The binder covers a patch on a DsrE family protein from a gammaproteobacterium. Strand residues E108, S110 and D131 of the target lie beside a helix bearing R139, D142, L143, A145 and L146. Around them are P123 and loops carrying P35, E69, P71, G106, F126 to I130 and Y148.

Target sequence: MTASRWLCAALFSASLNAAETLSVDDVLQYPDAPPGVVFEIVESAPERLAPALGQAQKDAIRLRGKFPELPIAIVSHGREQFALLSANESQFEDAHRLSHQLIDSGVEISVCGVHAERQGRTPEDFSKQIDVSAEGPARIRDLEALGYRRIRIRAATP

Starting binder sequence: QHQSRSELSRAMRELMANPSGSAIRRVLRELQRALRRGRRRRRRGGRGYRFRMRVFFRVFQRIHRRYERSGSISPADRELLERLLRMAQ

The binder, an 89-residue miniprotein, meets this surface with its third and fourth helices. All structures and binding effects here are computed, and none is measured. Each mutant is made from, and compared with, the best design so far, called the template. Swapped positions always belong to the binder.

## Mutant 1

The swaps are R to M at position 62 and L to Q at position 84. R62, on the third helix, hydrogen-bonds to the backbone of the target's P68 and rests against L70 and P71. L84, on the fourth, lies against the target's L146. Once both swaps are in the sequence, predicted affinity is much lower, and the template stands.

M62 contacts the target's P35 instead, while Q84 stays on L146. The lost hydrogen bond or a polar amide against leucine could be responsible.

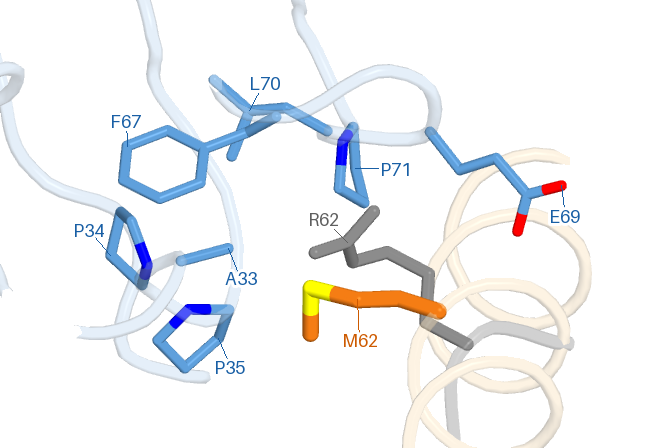
R to M at position 62 near the target's P35, E69, L70 and P71, with the old side chain gray, the new one orange and target residues blue. The close-ups each come from a single predicted structure, whose polar contacts are dashed; the discussion ignores those that don't recur across predictions.

## Mutant 2

This mutant combines R to D at position 47, R to M at 52, R to H at 83 and M to F at 87. On the third helix, R47 hydrogen-bonds to the target's backbone at P123, F126, S127 and I130 and leans on K128, while R52 grazes R139. On the fourth, R83 bonds to the backbone of the target's A145, and M87 covers D142 and L146. The predicted direction of binding is downward, so the swaps are discarded.

D47 only brushes the target's V132, H83 hardly reaches A145 and L146, and F87 has no lasting contact. M52 settles against R139 and L143, and the binder's R62 leaves L70. Aspartate cannot donate arginine's hydrogen bonds to backbone carbonyls, a plausible part of the loss.

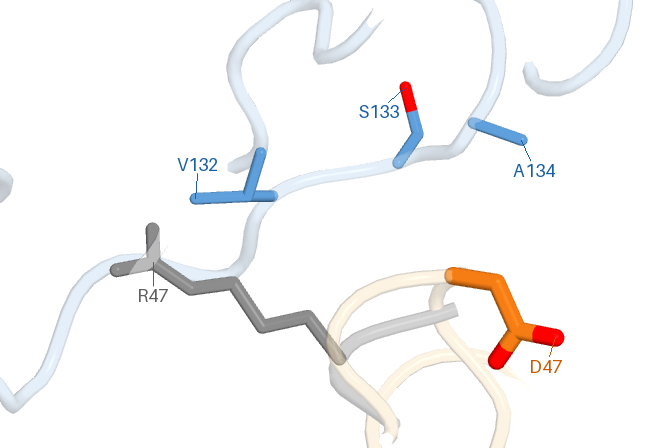
R to D at position 47 near the target's V132, S133 and A134, with the old binder overlaid on the new pose.

## Mutant 3

The swaps are R to L at position 47, R to H at 54, R to K at 58 and R to D at 62. R47 and R62 hold the backbone sites already described, and R54 lies against the target's E108. R58 forms a salt bridge with E108, hydrogen-bonds to the backbone of G106 and touches G106 and P71. This variant is dropped, as it is predicted to bind far worse.

No reliable bound arrangement emerges. Removing so much positive charge and hydrogen bonding from an acidic patch is a likely cause, though no single swap can be blamed.

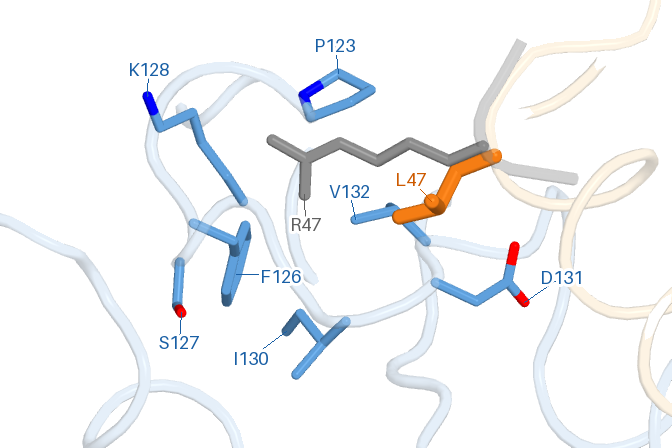
R to L at position 47, overlaid on the earlier pose beside the target's P123, F126, S127, K128 and I130.

## Mutant 4

The only swap is F to L at position 57, a third-helix site with no persistent target contact. With leucine there, predicted affinity is higher, and this mutant becomes the template.

L57 also stays clear of the target, although the binder's R83 gains contact with the target's L146. The contacts do not readily explain the gain, which may reflect how the binder's own helices fit together.

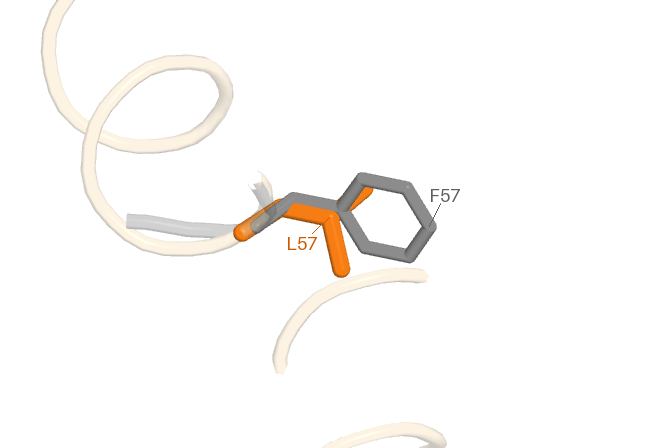
F to L at position 57, with no target residue close enough to be drawn.

## Mutant 5

The swap is G to N at position 48, where the third helix's backbone hydrogen-bonds to the target's D131. Computed binding moves sharply downward, and G48 stays.

The complex cannot be modelled with confidence. In this template, a side chain may crowd the close approach to D131.

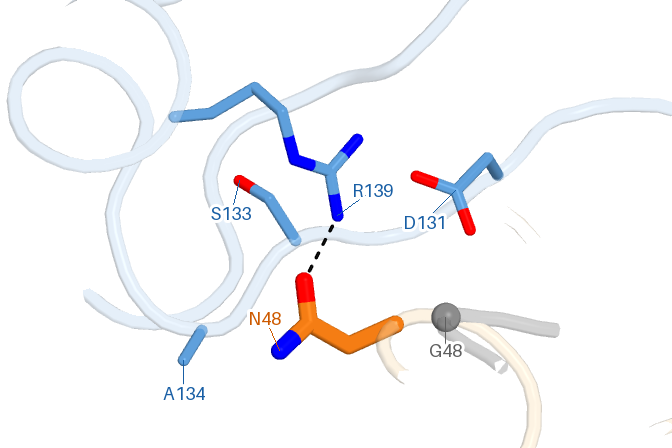
G to N at position 48 near the target's D131, S133, A134 and R139.

## Mutant 6

The swap is L to R at position 80, where the fourth helix rests on the target's P35. The variant is rejected, with far weaker predicted binding.

R80 only grazes the target's L146, and the binder shifts. Its V59 and R83 gain contact with L146 and A145, respectively, but hydrogen bonds are lost from R47 to F126, G48 to D131 and R58 to G106. In this background, the cost seems to come from displacing the whole interface.

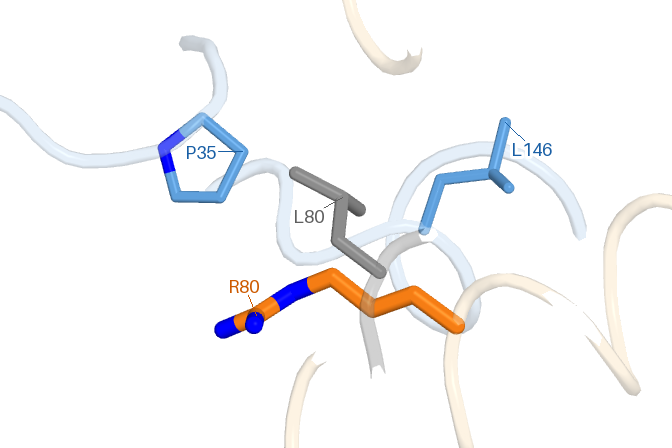
L to R at position 80 near the target's P35 and L146.

## Mutant 7

The swap is R to E at position 62, where arginine bonds to the backbone of the target's P68 and touches P71. Once glutamate is in place, expected affinity is much lower, and the template is retained.

There is no dependable pose to inspect. Glutamate would put negative charge near the target's E69, so repulsion is a reasonable guess.

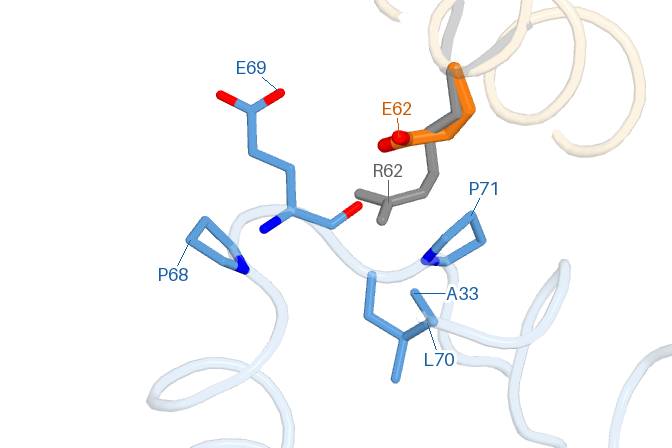
R to E at position 62, overlaid on the earlier pose beside the target's P68, E69, L70 and P71.

## Mutant 8

This mutant has F to L at position 51, V to A at 55, R to F at 65 and L to P at 80. On the third helix, F51 spans the target's E108, S110, D131, R139 and L143, V55 meets L143 and Y148, and R65 pairs with E69. L80 rests on the target's P35. Predicted binding falls steeply, and none of the swaps is kept.

The binding mode is left uncertain. Smaller hydrophobic side chains, a lost salt bridge and a proline within a helix could each contribute.

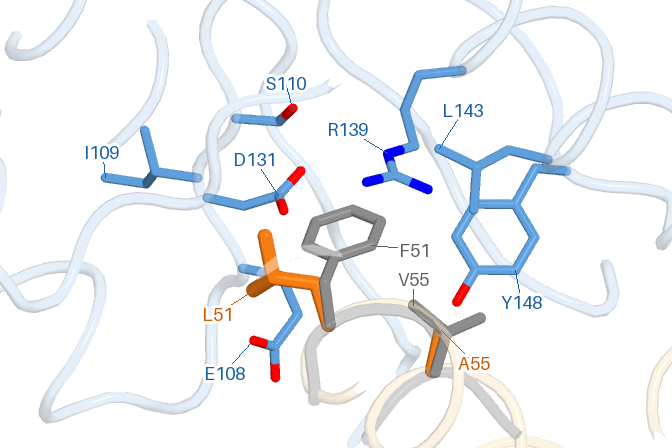
F to L at position 51 and V to A at 55, overlaid on the earlier pose near the target's E108, D131, R139, L143 and Y148.

## Mutant 9

The swaps are R to Q at position 52 and R to A at 54. R52 sits near the like charge of the target's R139, while R54 lies against E108 and forms a salt bridge with it. This variant is set aside, since it is modelled to bind far worse.

Q52 skims R139, and A54 still touches E108 but cannot pair with its charge. Neutralizing position 52 should ease repulsion, so the missing salt bridge is the likelier cause, although it is not tested alone.

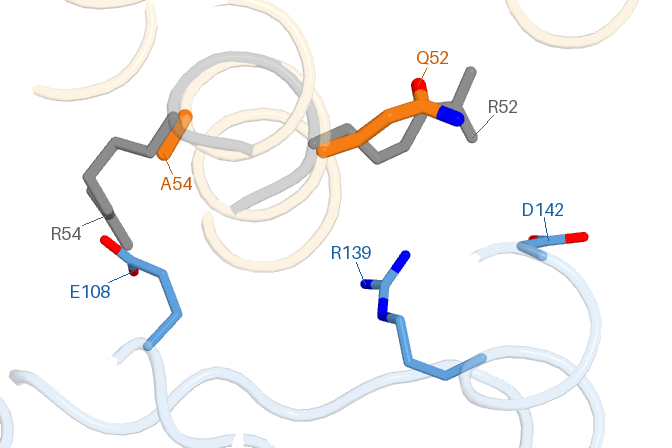
R to A at position 54 and R to Q at 52 near the target's E108, R139 and D142.

## Mutant 10

The swaps are R to F at position 47, F to H at 51, R to H at 58 and L to F at 84. The old residues engage, respectively, the target's backbone between P123 and I130, the surface from E108 to L143, the P71, G106 and E108 site, and L146. With these swaps, predicted affinity is much lower, and the template is unchanged.

No trustworthy pose is found. Phenylalanine cannot make R47's hydrogen bonds, and histidine is more polar than F51 and usually lacks R58's charge, so several anchors probably weaken together.

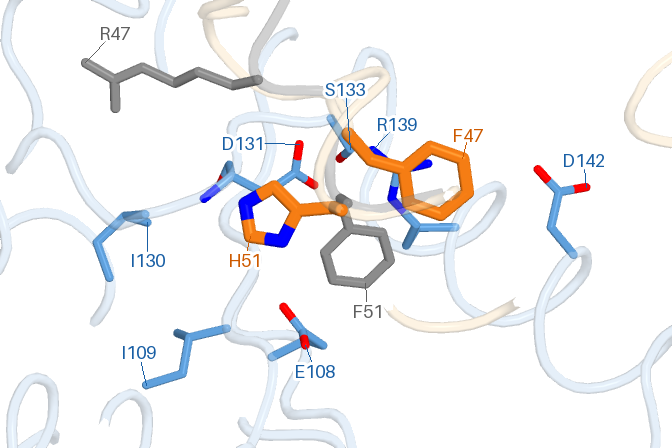
F to H at position 51 and R to F at 47, overlaid on the earlier pose near the target's E108, I130, D131 and R139.

## Mutant 11

This mutant combines R to M at position 52, R to K at 62, L to K at 80 and M to L at 87. R52 is near the target's R139, R62 holds P68 and P71, L80 touches P35, and M87 covers D142 and L146. The computed trend in binding is strongly downward, so the swaps go no further.

M52 lies against R139, L87 keeps the old contacts, and both lysines merely brush P35. The binder's R47 loses its bonds to the target's P123, F126 and S127, while its R44 takes over at P123 and F126. This rearrangement may be an inadequate substitute.

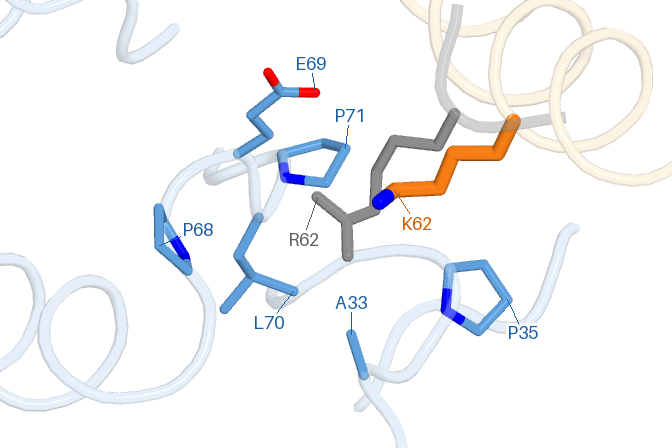
R to K at position 62 near the target's P35, P68, E69 and P71.

## Mutant 12

The swaps are R to G at position 62 and L to M at 84, replacing residues that contact the target's P68 and P71, and L146, respectively. This variant is a keeper: it is predicted to bind better and becomes the template.

G62 makes no steady contact, M84 only just reaches L146, and the binder's R83 moves from L146 onto A145. These contacts do not explain the gain, and neither swap can claim it alone. R62's hydrogen bond is evidently dispensable here, so the earlier losses may owe more to the incoming side chains or accompanying swaps.

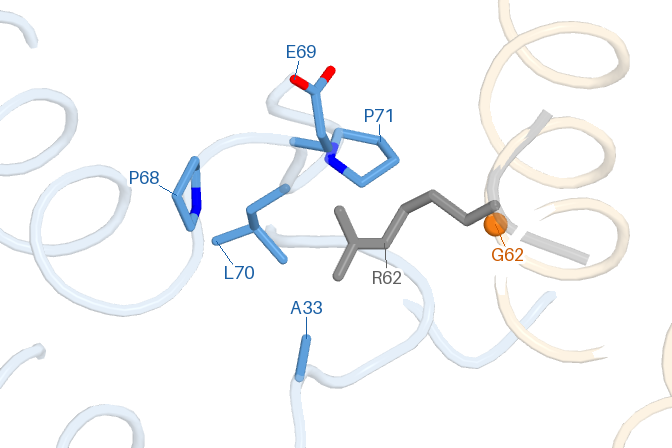
R to G at position 62 near the target's P68, E69, L70 and P71.

## Mutant 13

The swaps are R to K at position 58, L to R at 80, R to A at 83 and M to I at 87. R58 engages the target's P71, G106 and E108, and L80 now touches both P35 and L146. R83 bonds to and rests on the target's A145, and M87 covers D142 and L146. Once all are in the sequence, predicted affinity is higher, and this mutant is the new template.

K58 preserves the salt bridge, the G106 hydrogen bond and the P71 contact. R80 lies against P35 and L146, A83 against A145, and I87 against D142 and L146. The binder's R65 no longer packs against the target's E69. No swap is isolated, but R80, costly in mutant 6, is accommodated here, perhaps because nearby R83 has lost its bulk and charge.

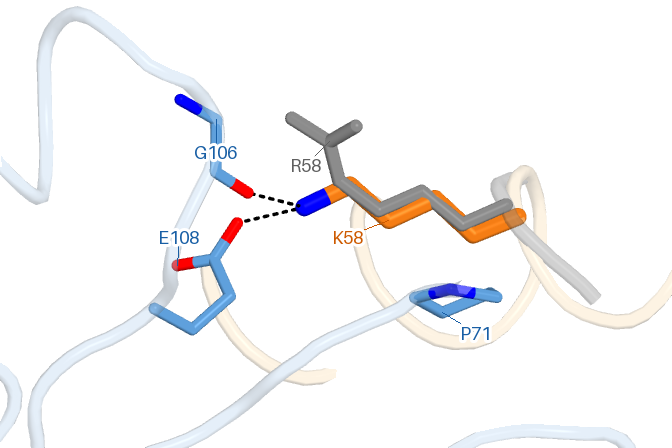
R to K at position 58 beside the target's P71, G106 and E108.

## Mutant 14

The swaps are G to N at position 48 and A to E at 76. G48 now only grazes the target's D131 and R139, and A76, on the fourth helix, has no stable contact. Predicted binding heads downward, and the template stays.

The binder adopts a different pose, with N48 against the target's G106 and E108 and hydrogen-bonded to the backbone of V107. E76 remains out of contact. Its charge may disfavor this acidic surface from a distance, but the swaps are confounded here.

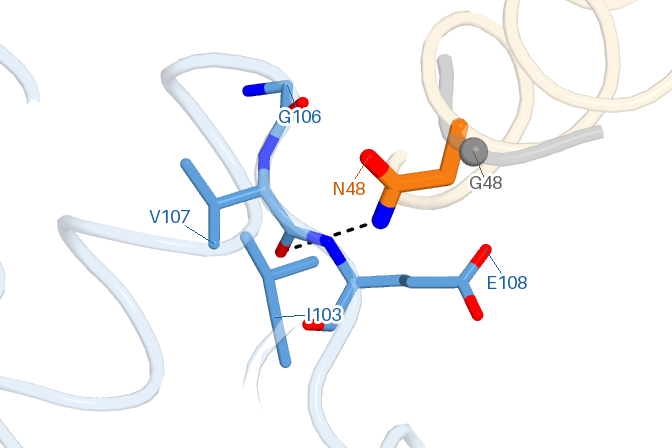
G to N at position 48 near the target's G106, V107 and E108, with the old binder overlaid on the new pose.

## Mutant 15

This mutant has V to I at position 59, R to V at 65, M to L at 84 and I to M at 87. V59, on the third helix, skims the target's L146 and Y148, and R65 forms a salt bridge with E69. M84 rests on the target's L146, and I87 on D142 and L146. The variant is dropped, with weaker predicted binding.

I59 fits more closely against L146 and Y148, and M87 keeps the old contacts, but V65 and L84 hardly touch their partners. The binder's K58 gains packing on the target's G106 and E108, and R80 gains a bond to the backbone of A33. However, R80 leaves L146 and A83 leaves A145. The lost salt bridge and looser fourth helix may outweigh the gains.

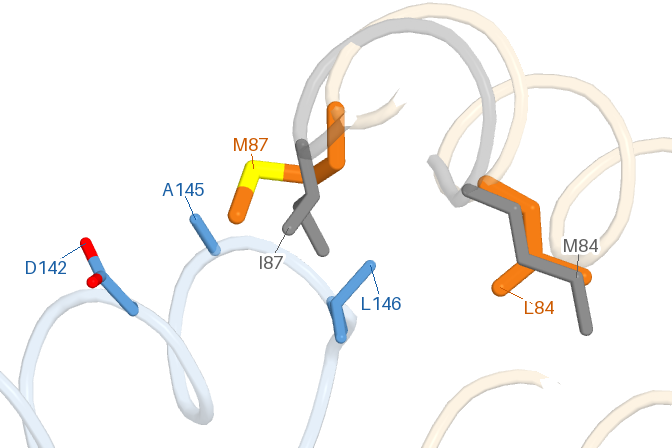
I to M at position 87 and M to L at 84 near the target's D142, A145 and L146, with the old binder overlaid on the new pose.

## Mutant 16

The single swap is G to N at position 48, where glycine lightly touches the target's D131 and R139. With asparagine in the sequence, predicted affinity is essentially unchanged, and the template keeps G48.

N48 makes a backbone hydrogen bond to D131, while the binder's F51 loses contact with the target's L143, so the effects may cancel. The contrast with mutant 5 shows that a swap's predicted cost depends on its background. It also suggests that E76, alone or together with N48, lies behind the decline in mutant 14.

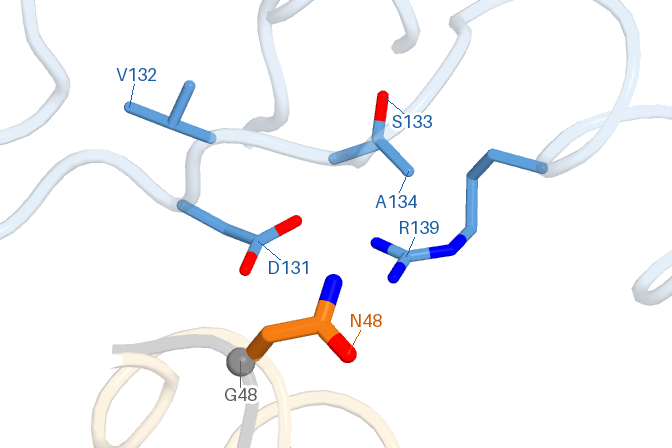
G to N at position 48 near the target's D131, V132, S133 and R139.

## The resulting design

Mutant 13 is the best design overall, with a confidently modelled interface and far better predicted binding than the start. It carries L57, K58, G62, R80, A83, M84 and I87.

Final binder sequence: QHQSRSELSRAMRELMANPSGSAIRRVLRELQRALRRGRRRRRRGGRGYRFRMRVFLKVFQGIHRRYERSGSISPADRERLEAMLRIAQ

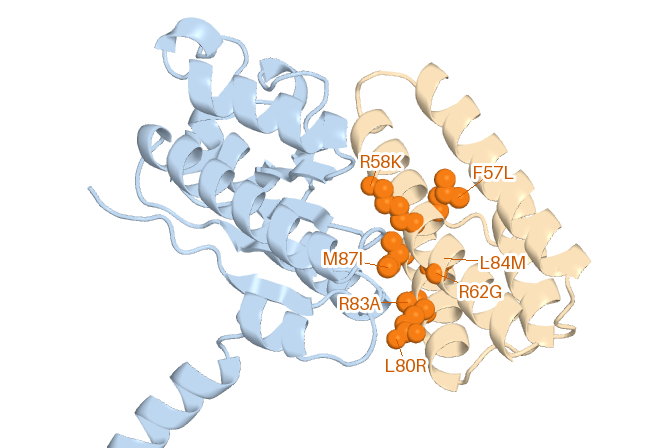
The whole final complex, with the target pale blue, the binder pale orange and side chains that differ from the start as orange spheres.

The predictions favor a third helix that offers hydrogen-bond donors and positive charge. Binder position 47 suits arginine, which reaches the target's backbone at P123, F126, S127 and I130. Arginine at 54 and lysine or arginine at 58 pair with the target's E108, and arginine at 65 pairs with E69. Among these, the binder's F51, V55 and F56 provide hydrophobic cover for the target's L143, Y148 and L146. Most of these preferences rest on modelled contacts and combined swaps.

On the fourth helix, the favored set is a small residue at 83 against the target's A145, with aliphatic side chains at 84 and 87 over L146. Leucine at 57 is favored despite lying outside the interface, and position 62 can do without a side chain when paired with M84.

The predictions argue against acid at position 62, removing the charges that face the target's E108 and E69, and replacing R47 or F51. Arginine at 80 and asparagine at 48 depend on context: both are costly in an early template, whereas later R80 belongs to the best combination and N48 is merely neutral.